A phenylalanine on a β-strand of bacterial translation initiation factor IF-2 marked the centre of this binding site, with nonpolar side chains to one side and charged ones around the rim. A 73-residue helical minibinder was modelled against it and changed one mutation at a time. Every structure here was computed, and each gain, loss or tie is likewise a calculated estimate, with nothing measured.

The target sequence: MKIIHTGVGAITESDIILASASNAIVIGFNVRPDGNAKSTAEAENVDIRLHRIIYKVIDEIEAAMKGMLDPEYEEKVIGQVEVRQTFKVSKIGTIAGGYVTEGTITRDSGLRLIRDGVVIFEGEVDVLKRFKDDVKEVSQGYECGITIKKYNDIREGDILEAFVMQEIERT

The starting binder: NGEREELLREFREFGERLVEEAKDPRMSRRERRERLFFFLTMYGFVSDVLGFDEELERIKDELEAKLEELVRQ

A model of the two together, with the target as the first chain:
Amino acid sequence: MKIIHTGVGAITESDIILASASNAIVIGFNVRPDGNAKSTAEAENVDIRLHRIIYKVIDEIEAAMKGMLDPEYEEKVIGQVEVRQTFKVSKIGTIAGGYVTEGTITRDSGLRLIRDGVVIFEGEVDVLKRFKDDVKEVSQGYECGITIKKYNDIREGDILEAFVMQEIERT
Amino acid sequence: NGEREELLREFREFGERLVEEAKDPRMSRRERRERLFFFLTMYGFVSDVLGFDEELERIKDELEAKLEELVRQ
């Protein structure tokens, strides 16, 4: 990791042009891009990251260094479901009725079951239903019925964190 | 047999809880409609398990009607 340039004050268009030419990320600490800088960053595909807390900046630098070493894939959390009802049925297991509190859940999602802040199990969605239909996805603000492949210890109050594996593009 | 009776009891209790929640005058029509959809979603699962079951259908019809009435408020 090398710092190409540092500055004080707002992020300017010239900062973005330098970052574009150098394939660098622009990190702002308690500052904002001016109007021209924002437009130019979008046009040049320059990544601008804004932070108020220096610990966040340190965390992002560490993650970038680790990510640059190897992974073509990263896990992306796409949603969160709060389990509000369960039904236990011996032939099919436990059916969880839940509410999507953030993002989306999809039929192809990986799931992390979190209980009292602790990850209890990691697996995959088995069935995802809304009303009478098997559905591909359910968005925030809606209820759904869920079963988890090969896992039945689902309880009211559990949080299901939905994730996908997403390839990181490097250019 | 015993699992069927337990499932029907749990389903009735679930639906009754949703009806009671939907009676809250502070709840929006959208929130009440989502309670109805949640009820019918879980009915779908229970119905898939039990197949045609007269008691299940009576419970579903009764509680669906109550939820529909509350949505219309």
């Amino acid at each position: 990791m090398k710092i190409i340039h540092t500055g004080v004050g707002a992020i300017t268009e010239s900062d973005i042009i330098l970052a574009s030419a150098s394939n660098a990320i622009v990190i702002g600490f308690n500052v904002r891009p001016d109007g021209n800088a924002k437009s130019t960053a979008e046009a040049e595909n320059v990544d601008i990251r804004l932070h108020r807390i220096i610990y966040k900046v340190i965390d992002e630098i560490e993650a970038a260094m680790k990510g640059m070493l190897d992974p073509e894939y990263e896990e992306k959390v796409i949603g969160q479901v709060e389990v509000r009802q369960t039904f236990k049925v011996s032939k099919i297991g436990t059916i969880a009725g839940g509410y999507v509190t953030e993002g989306t859940i999809t039929r192809d999602s990986g799931l992390r079951l979190i209980r009292d802040g602790v990850v209890i199990f990691e697996g995959e969605v088995d069935v995802l239903k809304r009303f009478k239909d098997d559905v591909k996805e359910v968005s925030q603000g809606y209820e759904c019925g869920i079963t988890i492949k090969k896992y039945n210890d689902i309880r009211e109050g559990d949080i299901l964190e939905a994730f996908v594996m997403q390839e990181i593009e490097r250019t | 047999n015993g699992e069927r009776e337990e499932l029907l009891r749990e389903f009735r209790e679930f639906g009754e809880r949703l009806v009671e929640e939907a009676k809250d005058p502070r709840m929006s029509r959208r929130e009440r409609r989502e309670r109805l959809f949640f009820f019918l979603t879980m009915y779908g699962f229970v119905s898939d398990v039990l197949g045609f079951d007269e008691e299940l259908e009576r419970i579903k019809d009764e509680l669906e009607a109550k939820l529909e009435e509350l949505v219309r408020q």

That phenylalanine was the target's Phe87. The binder's first helix rested against it through Leu7, Glu10, Phe11 and Phe14. The second helix laid Phe38, Met42, Phe45 and Val49 across the neighbouring strands, while Leu40 and Thr41 met a loop carrying the target's Phe131. Throughout, residues numbered above 73 belong to the target and the rest to the binder. Each trial was built on, and compared with, the best design so far, called the reference.

The first trial was F37L, in the second helix, where Phe37 only grazed the target's Arg130. The mutation was expected to make little difference. Leu37 packed against Phe131, but this reasonable nonpolar pairing apparently offered no net advantage.

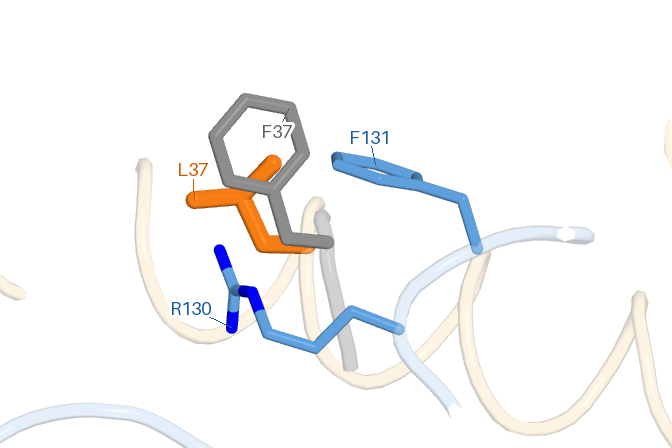
F37L beside the target's Arg130 and Phe131, with the old side chain in gray, the new one in orange and target residues in blue. Dashes in these pictures mark polar contacts in a single prediction; only those that persist from model to model count as bonds in the text.

F37W put a larger ring in place of the same phenylalanine and its faint contact with Arg130. Again, predicted binding hardly moved. Trp37 also reached Phe131, and the binder's Arg35 no longer sat close to the like-charged Arg84. Position 37 seemed indifferent to the size of its hydrophobic side chain.

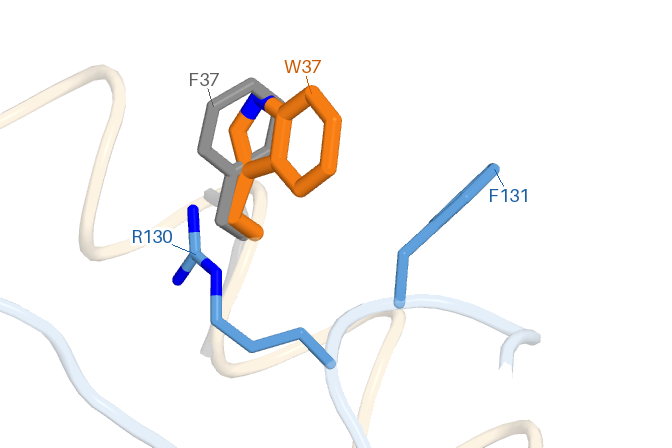
F37W with the target's Arg130 and Phe131.

Earlier in that helix, R30Y replaced an arginine that brushed Gly141 and Tyr142. It was expected neither to help nor to hurt. Tyr30 formed a hydrogen bond to the backbone of Gly141, probably worth little at an edge where water could do the same job.

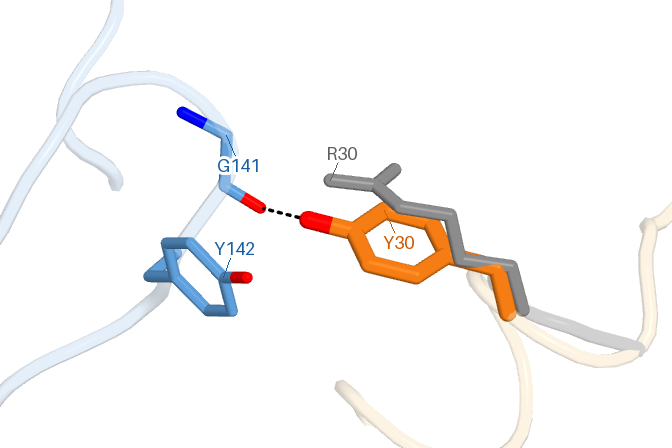
R30Y with the target's Gly141 and Tyr142.

E3S came near the start of the first helix, where Glu3 packed on Val89 and hydrogen-bonded to Ser90 and its backbone. This mutation was expected to help, and the design became the reference. Ser3 bonded to Lys91, while the binder's Glu10 left Phe87 and took over the bonds to Ser90. Glu34 gained a salt bridge with Arg84, and Leu7 and Phe14 lost some packing. The shorter side chain may have let the helix settle differently against the target's loop.

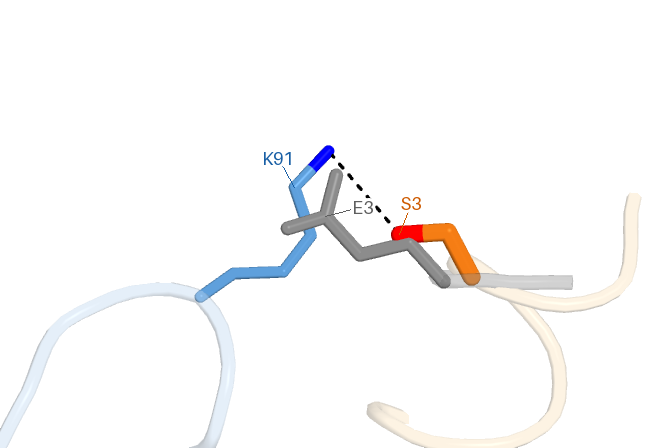
E3S near the target's Lys91, with the old binder laid onto the new pose.

S3V then exchanged that serine, hydrogen-bonded to Lys91, for a small nonpolar residue. The prediction was a tie, so serine stayed. Val3 packed against Lys91, and the binder's Arg17 gained a hydrogen bond to Gln85. This suggested that shortening or neutralizing position 3 had mattered more than serine's hydroxyl.

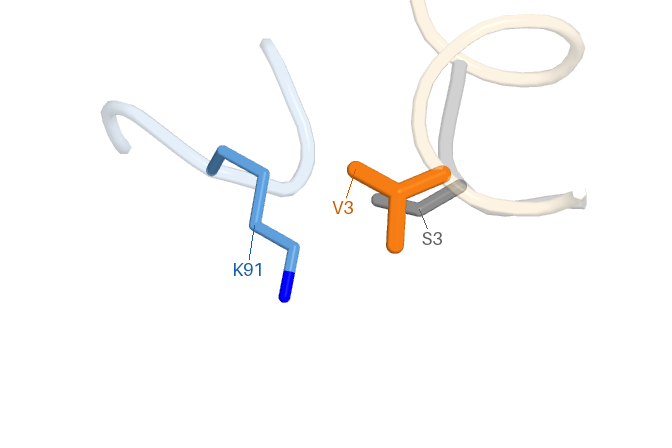
S3V with the target's Lys91.

Next came E10I, at the glutamate now bonded to the side chain and backbone of Ser90. The change was expected to hurt. Ile10 packed on Phe87 and made neither bond. A branched, wholly nonpolar side chain may have been a poor fit so near the polar loop.

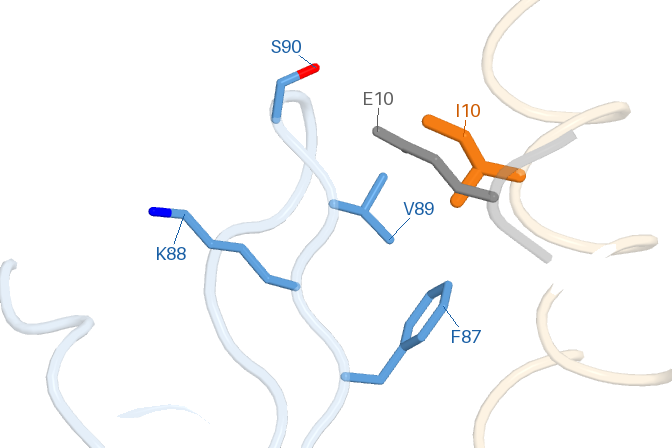
E10I with the target's Phe87, Lys88, Val89 and Ser90.

Farther along the first helix, E21D shortened a glutamate that hydrogen-bonded to Gln85. No real effect on binding was expected. Asp21 kept its charge but had no lasting contact with the target, implying that this peripheral bond had contributed little.

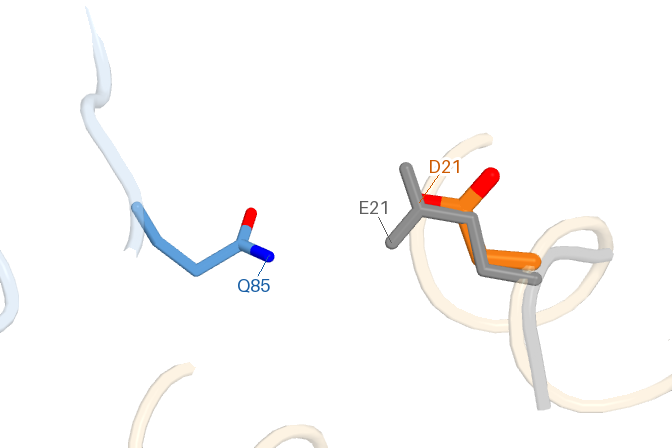
E21D with the target's Gln85.

L18R placed a long, charged side chain where Leu18 had lightly touched Gln85. According to the model, it would hurt. Arg18 made no firmer contact, and in the second helix Phe38 lost its packing on Arg84, Gly98 and Glu143. The damage was probably indirect, with the arginine disturbing how that ring sat on the target.

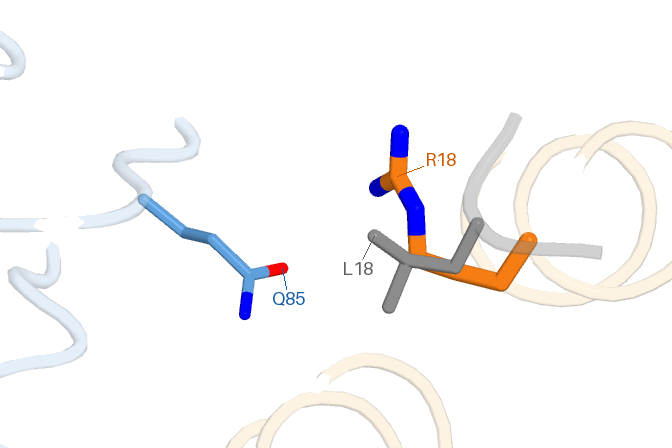
L18R with the target's Gln85.

F45G removed the side chain of Phe45, which lay against Ile95, Val127, Lys129, Gly145 and Thr147. It was expected to hurt badly. Gly45 scarcely reached Ile95 and Lys129, and the binder shifted, losing the Glu10 bonds to Ser90 and the Glu34 salt bridge while regaining some first-helix packing. The ring had likely served as an anchor, filling space over the target's tiny Gly145. Glycine also tends to weaken helices.

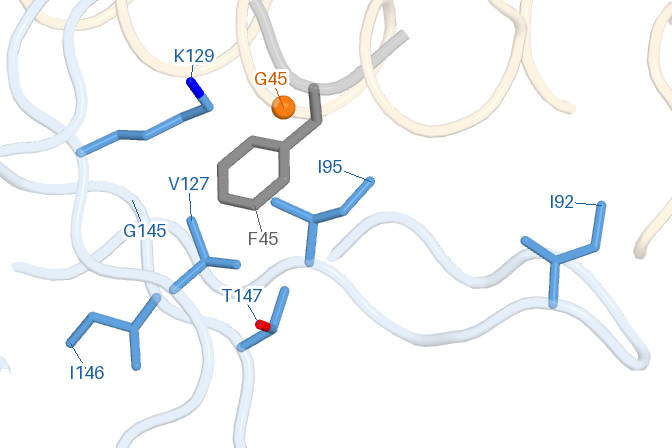
F45G with the target's Ile95, Val127, Lys129, Gly145 and Thr147 among the residues drawn.

In E34V, the residue replaced had mixed surroundings: Glu34 formed a salt bridge with Arg84 but also sat near the like-charged Glu143. The expected effect was neutral. Val34 packed on Glu143, and the binder's Glu10 picked up contact with Val89. Losing an attraction and a repulsion together may have roughly cancelled out.

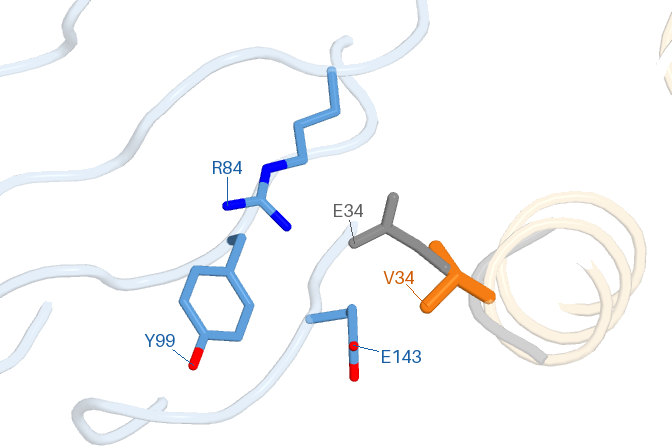
E34V with the target's Arg84, Tyr99 and Glu143.

T41I altered the middle of the second helix, where Thr41 packed on Phe131 and hydrogen-bonded to its backbone. The model expected this to help, and Ile41 was carried into the new reference. It gave up the hydrogen bond but packed against Phe131, Glu143 and Cys144. Nearby Phe37 lost contact with Arg130 and Cys144, while Glu10 gained packing on Val89 and Arg17 a bond to Gln85. Isoleucine keeps threonine's branching and adds nonpolar bulk, which plausibly filled this spot better.

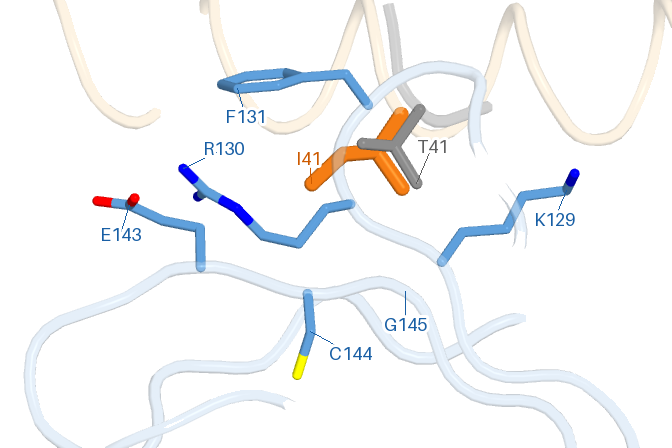
T41I with the target's Lys129, Arg130, Phe131, Glu143, Cys144 and Gly145.

S47H enlarged a second-helix serine that had no consistent contact with the target. Predicted binding stayed about level. His47 reached Lys132, but leaning on a flexible loop lysine probably added little.

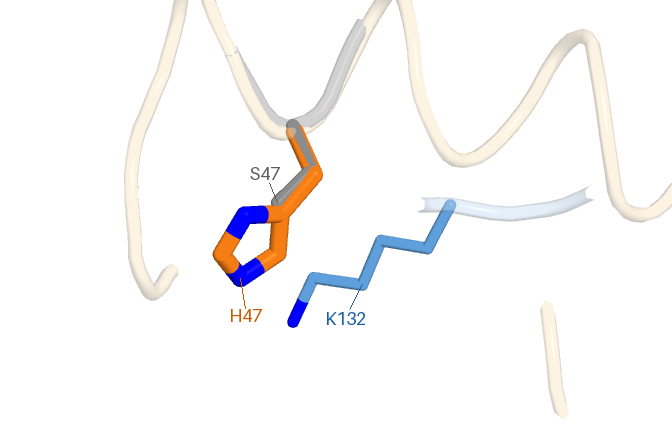
S47H with the target's Lys132.

With E34L, the trials returned to the glutamate that paired with Arg84 and lay close to Glu143. This substitution was expected to hurt a great deal. Leu34 packed on Glu143, just as valine had, so the contacts did not explain the difference. Leucine's longer shape could have mattered, as could Ile41, which had been absent when valine was tried.

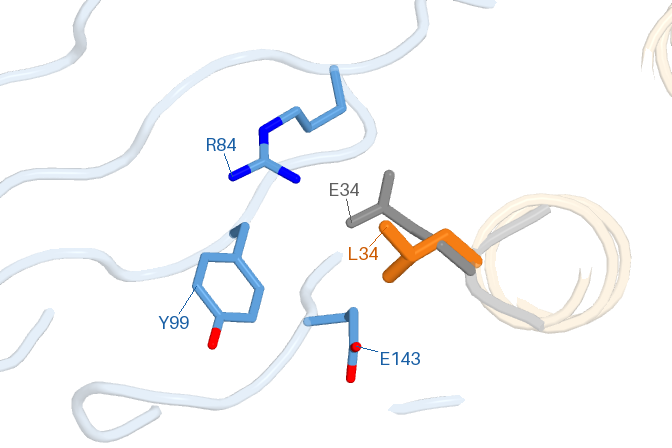
E34L with the target's Arg84, Tyr99 and Glu143.

F11P put proline into the first helix in place of a ring that packed on Phe87. The mutation was expected to leave binding much as it was. Pro11 made no steady contact and Arg17 lost its bonds to Gln85 and Thr86. Ile41 lost Glu143 but reached Phe87, and Leu7 and Glu34 gained packing, which may have compensated. Since proline usually disrupts helices, this tie deserved caution.

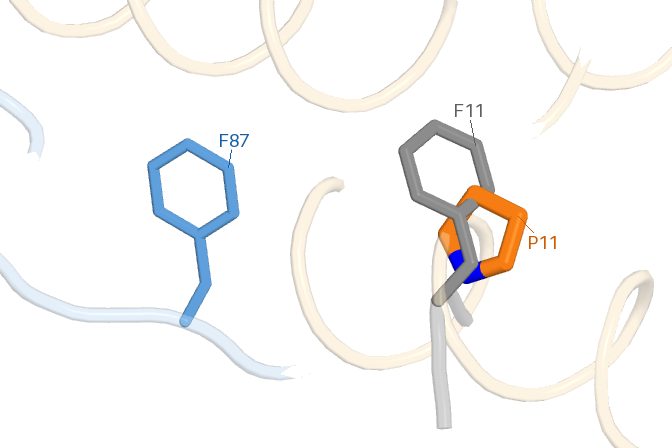
F11P with the target's Phe87.

E10K reversed the charge of Glu10, which at this point packed on Val89 and bonded to Ser90. Neither help nor harm was expected. Lys10 packed on Phe87 and Val89 without bonding to Ser90, and Arg17 lost its bond to the Thr86 backbone. Lost hydrogen bonds alone were therefore an unlikely explanation for the earlier isoleucine result. Although the references differed, a long, flexible side chain with a polar tip seemed to suit position 10.

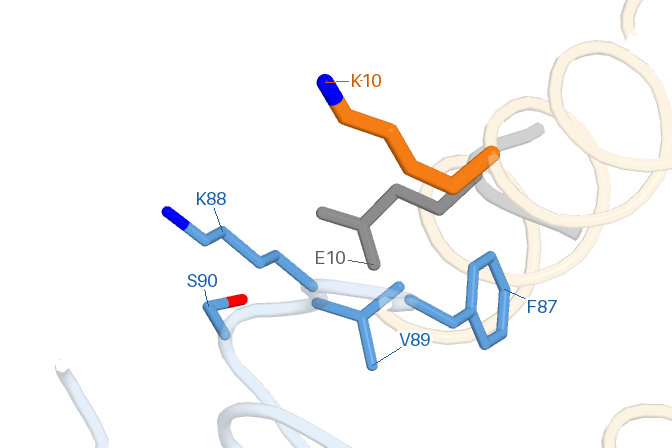
E10K with the target's Phe87, Lys88, Val89 and Ser90.

F45Y added a hydroxyl to the ring seated against Ile95, Val127, Lys129, Gly145 and Thr147. The addition was expected to hurt. Tyr45 kept all that packing and even hydrogen-bonded to the backbones of Val127, Gly145 and Ile146. Burying a hydroxyl means stripping away its water, and in a snug site the new bonds may not have repaid that cost.

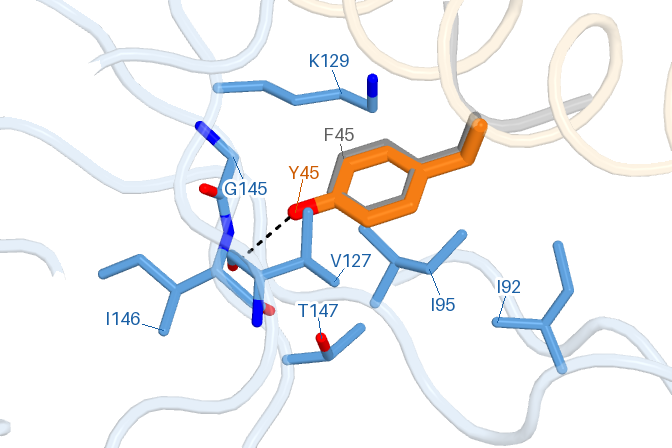
F45Y with the target's Ile95, Val127, Lys129, Gly145, Ile146 and Thr147 among the residues drawn.

F45D swapped the same ring, with the same neighbours, for a short acid. Here the model expected the mutation to hurt severely. Asp45 touched Ile92, Ile95 and Lys129, with no salt bridge to the lysine, and no longer reached Val127, Gly145 or Thr147. Arg17 also lost its hydrogen bonds amid other rearrangements. Aspartate probably left the site underfilled while placing a charge among nonpolar side chains.

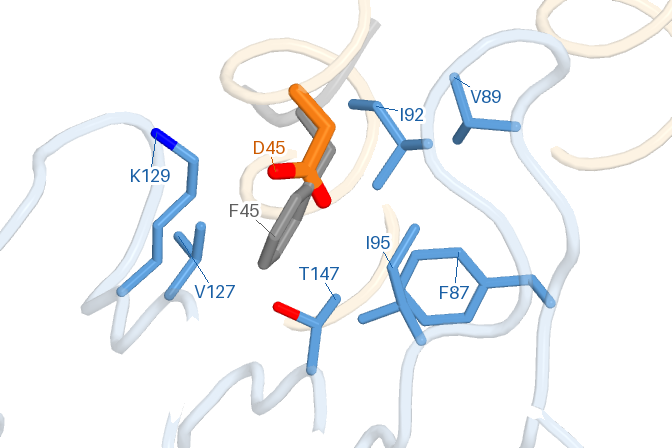
F45D with the target's Ile92, Ile95, Val127, Lys129 and Thr147 among the residues drawn.

L7D introduced an acid into the first helix, where Leu7 had only a glancing contact with Val89. It was expected to help, and it joined the reference. Asp7 packed against Ser90 and hydrogen-bonded to both its side chain and backbone. Glu10 gave up Ser90 and Val89 and returned to Phe87, while the binder's Val49 gained contact with Val89. A short carboxylate apparently suited the polar loop better than an underused leucine, and it may have freed Glu10 to pack elsewhere.

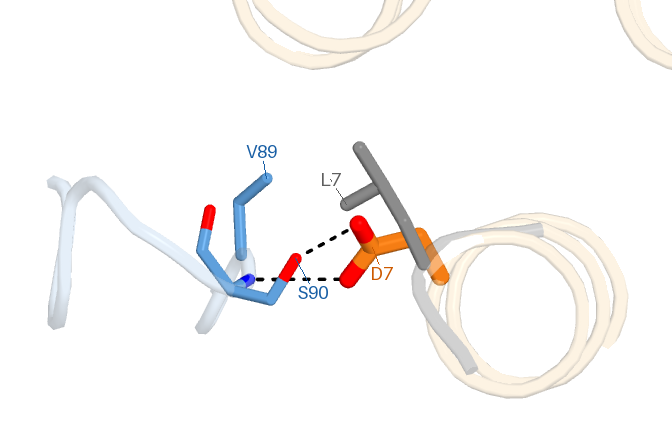
L7D with the target's Val89 and Ser90.

That last design, E3S/L7D/T41I, was the best overall. It was predicted to bind far better than the starting binder, and its interface was modelled with confidence.

The final sequence: NGSREEDLREFREFGERLVEEAKDPRMSRRERRERLFFFLIMYGFVSDVLGFDEELERIKDELEAKLEELVRQ

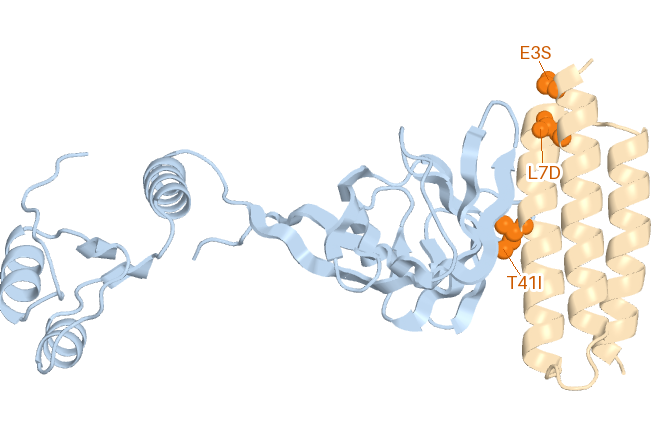
The final complex, with the target in pale blue, the binder in pale orange and the side chains that differ from the start as orange spheres.

The predictions favored a nonpolar core carried by the binder's second helix. Position 45 did best with phenylalanine over the target's Ile95, Val127 and Gly145, and position 41 preferred isoleucine to threonine against Phe131 and Cys144. Phe38, Leu40, Met42, Val46 and Val49 completed this surface, and Asp48 paired with Lys129, though none of these was mutated. The first helix helped cover Phe87 with Glu10, Phe11 and Phe14.

At the target's Ser90 loop, the predictions favored a small, uncharged residue at binder position 3, aspartate at 7, and a long side chain with a charged tip at 10. They argued against glycine, aspartate or even tyrosine at 45, isoleucine at 10, arginine at 18 and leucine at 34. Added contacts at positions 30, 37 and 47 brought no expected benefit. In these models, fitting a side chain's size and polarity to its surroundings mattered more than simply adding another contact.